The target is the anti-sigma factor antagonist.

Target sequence: MATVTFSAAGETLYAYLAGEIDHDAAQSLRMQLDDALVSRSPRTLIIDLGGVGFMDSSGVGLILGRQRCARVLGTTLRLQHAPAQLQKVLRLAGIPCMENIEKENAQ

Starting minibinder sequence: MGEEEAGRRIRAILSRGQALLEEAFEHPENLRQIIKDKEEAIEQLKALLKEVARELPDYKMLVEAYEYVVAEHEEDLEGLRRAIAAMN

All structures and binding outcomes here are computed predictions, not laboratory measurements.

The first variant carries p.Gly7Ile in the binder's helix 1, where glycine only grazes target Leu92. The edit makes predicted binding no different, and the starting design remains the running best. Isoleucine rests against Leu92, but binder Tyr59 loses its hydrogen bond to target Lys88, so gain and loss may cancel.

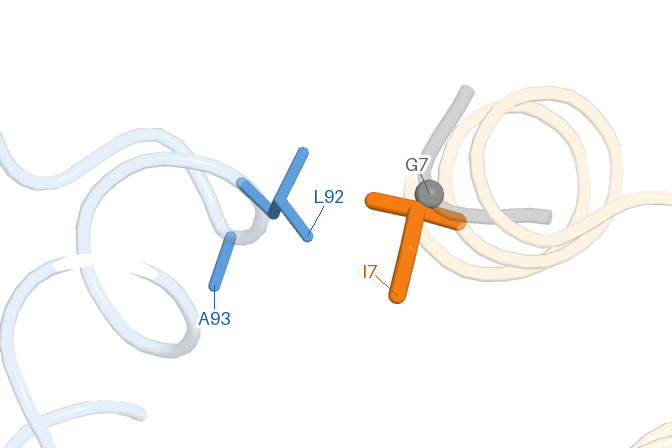
p.Gly7Ile beside target Leu92 and Ala93, with the old side chain gray, the new one orange and target residues blue. Dashes in these pictures mark polar contacts in a single prediction; some don't hold up in repeat predictions, and the text doesn't count them.

Next come p.Arg11Tyr, p.Glu64Leu and p.Tyr66Phe together. Binder Arg11 hydrogen-bonds to the backbone of target Leu92 and touches Ala93; on binder helix 3, Glu64 brushes target Ser57 and Tyr66 meets target Leu64 and Ala93. The modelled hold is looser. No reliable pose emerges, and no single edit can be blamed.

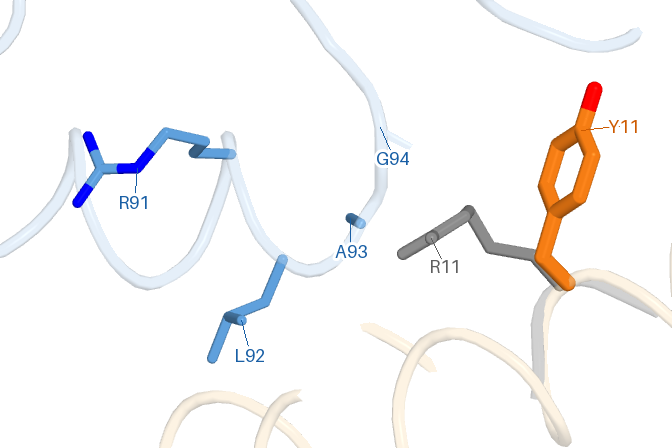
p.Arg11Tyr, overlaid on the earlier pose, near target Arg91, Leu92, Ala93 and Gly94.

Another variant combines p.Glu22Trp, p.Ala65Leu and p.Tyr66Met. The glutamate skims target Arg71 and Val72, the alanine sits against target Val60, and the tyrosine meets target Leu64 and Ala93. The combination is predicted to disfavor binding. Crowding at Val60 is conceivable, but the pose is too uncertain to tell.

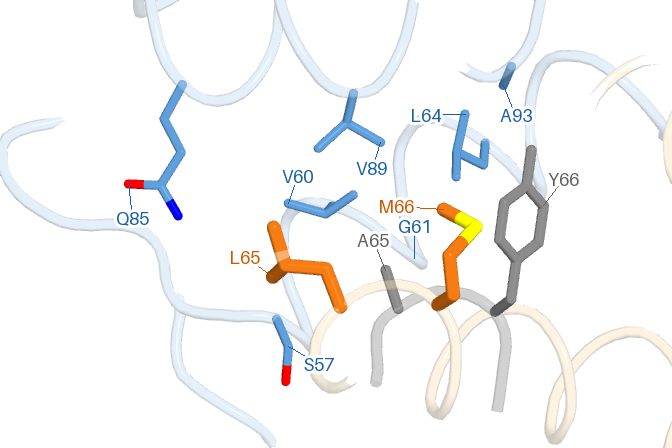
p.Ala65Leu and p.Tyr66Met near target Val60, Leu64 and Ala93.

Alone, p.Tyr66Arg replaces that same ring beside target Leu64 and Ala93. This variant is expected to associate less readily than the running best. It has no dependable pose; a charged side chain probably suits this nonpolar patch poorly.

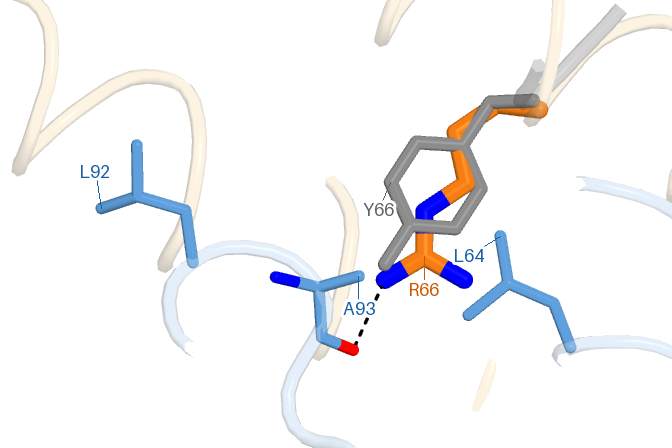
p.Tyr66Arg beside target Leu64, Leu92 and Ala93.

The edit p.Arg11Gln shortens the side chain that bonds to the backbone of target Leu92. As far as computed binding goes, it is neutral and is not kept. Glutamine bonds to the backbone of target Ala93 instead, suggesting that an uncharged hydrogen-bond donor can do the job.

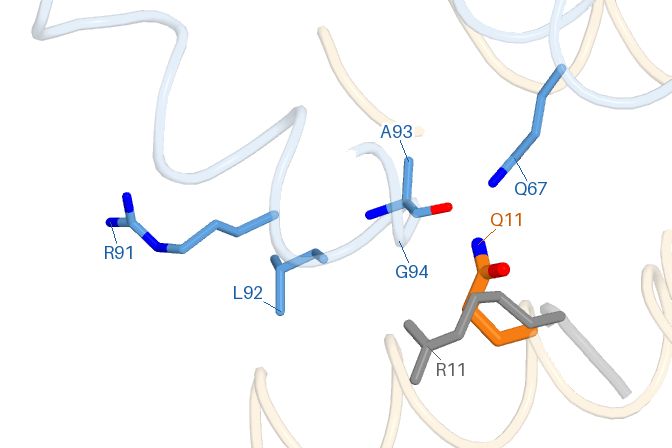
p.Arg11Gln near target Leu92, Ala93 and Gly94.

Farther along helix 1, p.Gln18Asp replaces a glutamine hydrogen-bonded to target Arg68. The outcome is a predicted gain in binding, and the edit is carried forward. Aspartate stays against Arg68 and forms a salt bridge with target Arg71, so negative charge likely suits this basic surface.

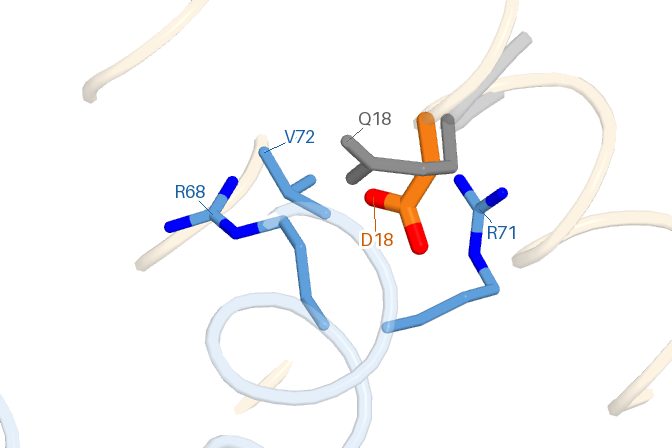
p.Gln18Asp with target Arg68, Arg71 and Val72.

One turn on, p.Glu22Lys reverses the charge of a residue with no lasting target contact. It makes predicted binding much stronger and joins the running best. Lysine only grazes target Val72, but binder Leu21 and Phe25 now lean on that valine, and binder Glu72 reaches target Arg68. The helix may seat better, though the lysine's own contact does not explain so large a gain.

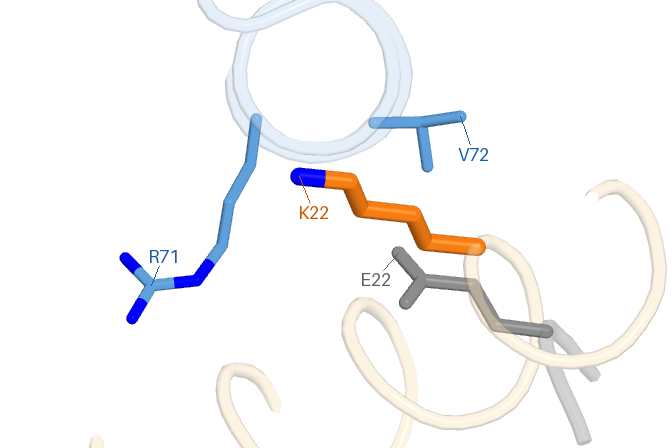
p.Glu22Lys near target Arg71 and Val72.

By itself, p.Tyr66Phe removes the hydroxyl from the ring lying on target Leu64. The computed hold on the target is looser. Phenylalanine keeps that contact and adds target Ala93, while binder Met61 leaves target Asp56. These shifts offer no clear explanation, but the ring's polarity may matter.

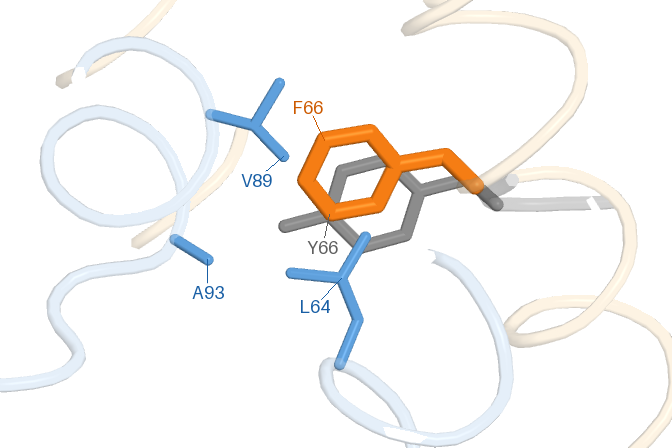
p.Tyr66Phe among target Leu64, Val89 and Ala93.

The edits p.Glu3Asp, p.Asp18Tyr and p.Ala65Met alter, respectively, a salt bridge to target Lys88, contacts with target Arg68 and Arg71, and a contact with target Val60. Together they strongly disfavor modelled binding. No trustworthy pose results. Shorter reach, lost charge and added bulk are all plausible causes that cannot be separated here.

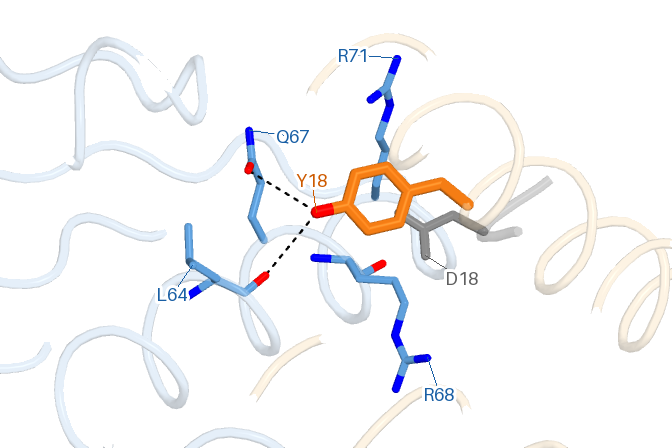
p.Asp18Tyr near target Gln67, Arg68 and Arg71.

With p.Glu64Leu alone, a glutamate at the edge of target Ser57 becomes nonpolar. The variant is predicted to associate less readily than the running best. Leucine makes fuller contact with the serine, but covering a polar group with hydrocarbon may be a poor trade.

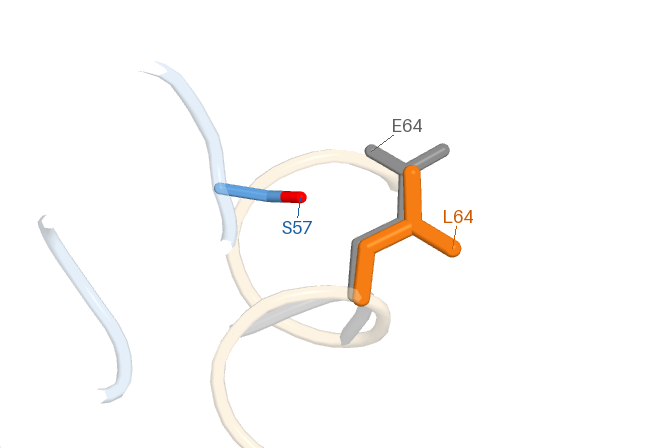
p.Glu64Leu beside target Ser57.

Early in helix 1, p.Glu4Ser trims a glutamate that scarcely reaches target Leu92. For predicted binding, the edit is detrimental. Serine makes no consistent contact, and binder Leu21 and Phe25 leave target Val72, perhaps because the whole helix shifts.

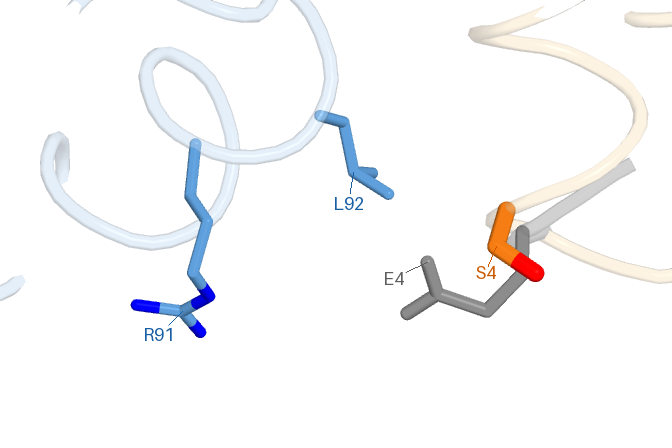
p.Glu4Ser near target Arg91 and Leu92.

The next variant joins p.Arg11Trp, p.Lys22Arg and p.Tyr66Phe, whose old residues respectively bond to the target's Leu92 backbone, brush its Val72 and lie on its Leu64. The outcome is a large loss of predicted binding. Tryptophan gives up the backbone bond and lies against target Gln67 and Arg71, while the new arginine makes only glancing contact. The missing bond may compound the cost already seen for phenylalanine.

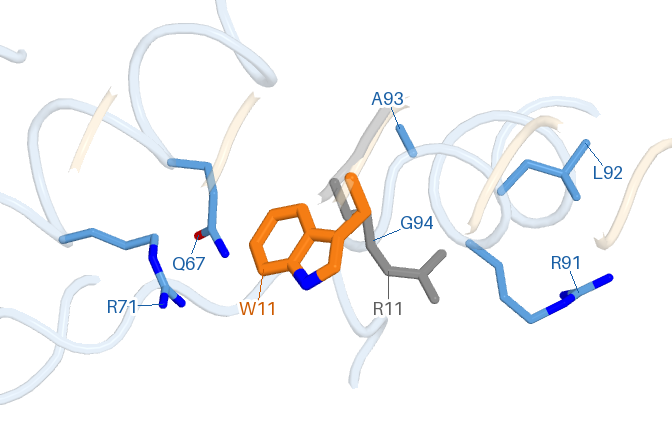
p.Arg11Trp with target Gln67, Arg71, Leu92 and Ala93.

The edits p.Leu21Asp, p.Ala65Ser and p.Tyr66His add polarity at residues touching target Val72, Val60 and Leu64, respectively. They leave expected binding about the same and are not kept. Aspartate pairs with target Arg68, serine still fits against Val60, and histidine meets target Leu64 and Ala93. A small residue and a polar ring may be adequate substitutes, or the new salt bridge may mask their cost.

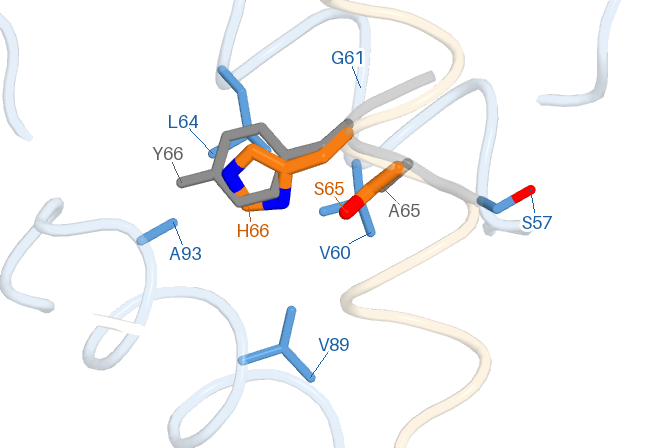
p.Ala65Ser and p.Tyr66His near target Val60, Leu64 and Ala93.

Another set comprises p.Gly7Val, p.Leu14Val and p.Tyr59Leu. The glycine grazes target Leu92, the old leucine has no regular partner, and the tyrosine, in a loop, bonds to target Lys88 and touches Leu92. The modelled hold is tighter, and all three edits are carried forward. Binder Val7 settles on Leu92, which binder Leu59 only skims; binder Arg11 switches to the target's Ala93 backbone, and binder Asp18 pairs with target Arg68. Since isoleucine at position 7 was neutral, filling that space may not be the whole explanation.

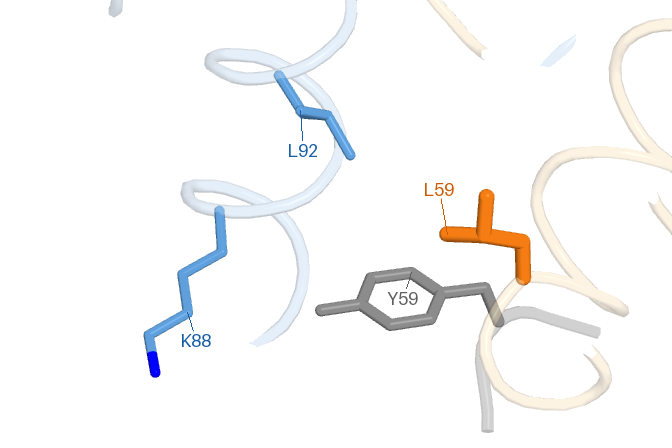
p.Tyr59Leu beside target Lys88 and Leu92.

Next, p.Val7Gly, p.Ser15Glu and p.Tyr66Phe replace a valine on target Leu92, a serine hydrogen-bonded to target Arg71 and the tyrosine on target Leu64. The set is computed to disfavor binding. Glycine and glutamate hardly reach their respective partners, while phenylalanine adds target Ala93. The phenylalanine, unfavorable alone, is a likely contributor.

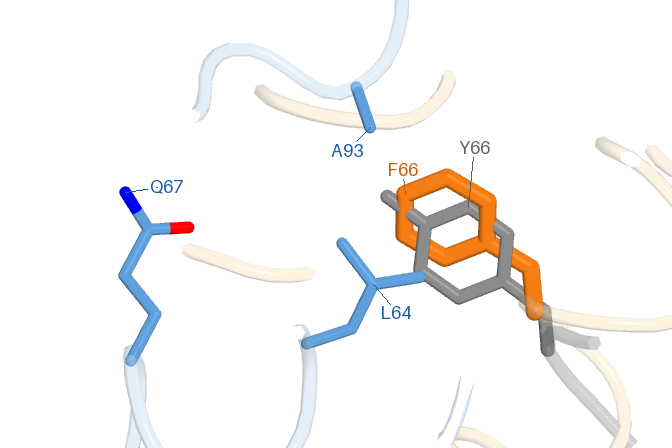
p.Tyr66Phe near target Leu64, Gln67 and Ala93.

The edits p.Val7Gln, p.Lys22Trp and p.Met61His replace the valine on target Leu92, the lysine now on target Val72, and a methionine against target Ser57, Val60 and Val89. This variant is predicted to associate far less readily than the running best. Its pose is unresolved, though polar groups at two largely nonpolar contacts could be responsible.

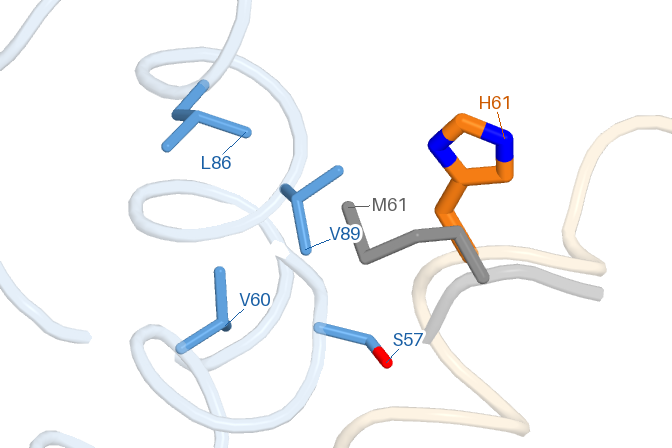
p.Met61His among target Ser57, Val60, Leu86 and Val89.

A further variant combines p.Ser15Glu, p.Lys38Phe and p.His73Met. The serine bonds to target Arg71, the lysine on helix 2 holds a positive charge near target Arg68, and the histidine skirts Arg68. For predicted binding the combination is beneficial, and it becomes the running best. Binder Glu15 and Asp18 both form salt bridges with Arg71, while the phenylalanine and methionine only brush Arg68. Added attraction and relieved repulsion probably help, although no edit is isolated and the same glutamate also appeared in a weaker-ranked variant.

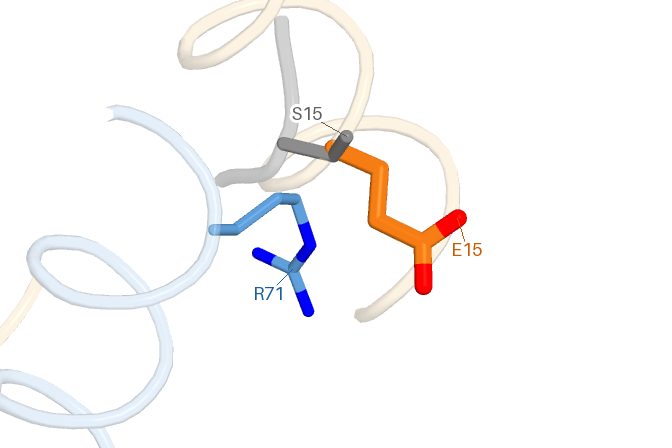
p.Ser15Glu beside target Arg71.

On helix 3, p.Met61Leu replaces a methionine now touching target Asp56, Ser57 and Leu86. The outcome is no real change in predicted binding, so methionine stays. Leucine retains only Ser57, suggesting that the longer reach is dispensable.

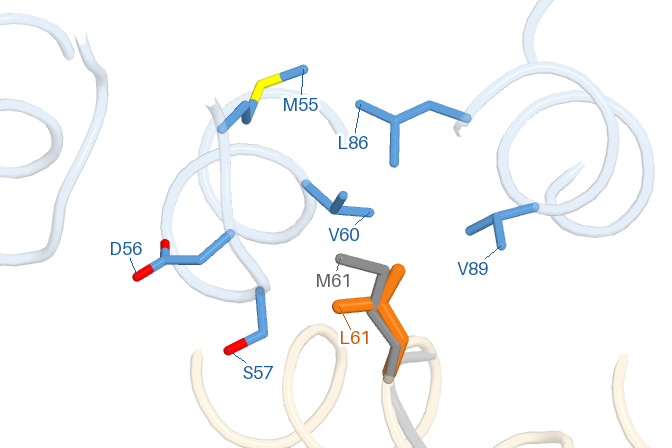
p.Met61Leu near target Asp56, Ser57 and Leu86.

The best design overall carries p.Gly7Val, p.Leu14Val, p.Ser15Glu, p.Gln18Asp, p.Glu22Lys, p.Lys38Phe, p.Tyr59Leu and p.His73Met. It is predicted to bind far better than the start, with a confidently modelled interface.

Its sequence: MGEEEAVRRIRAIVERGDALLKEAFEHPENLRQIIKDFEEAIEQLKALLKEVARELPDLKMLVEAYEYVVAEMEEDLEGLRRAIAAMN

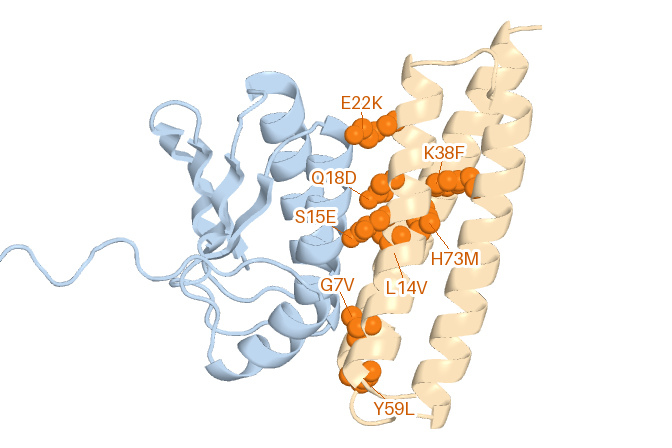
The final complex, with the target pale blue, the binder pale orange and side chains that differ from the start as orange spheres.

The predictions favor a binder whose helices 1 and 3 meet the target's basic residues with acids. Binder Glu15 and Asp18 face target Arg71 and Arg68; binder Glu72, Glu75 and Asp76, never varied here, engage target Arg30, Arg66 and Arg68; and binder Glu3 pairs with target Lys88. Acid is not preferred everywhere: at binder position 22, beside target Val72, lysine fares far better than glutamate.

Along the target's nonpolar surface, the favored binder has valine at 7 against Leu92, a small residue at 65 against Val60, and tyrosine at 66 with valine at 69 against Leu64. It offers the target backbone a flexible hydrogen-bond donor at 11, and accepts methionine or leucine at 61. The predictions argue against arginine or phenylalanine at binder position 66, serine at 4 and leucine at 64. Aromatic rings at 11, 18 or 22 and bulky residues at 65 also look unfavorable, though that evidence comes only from combined edits.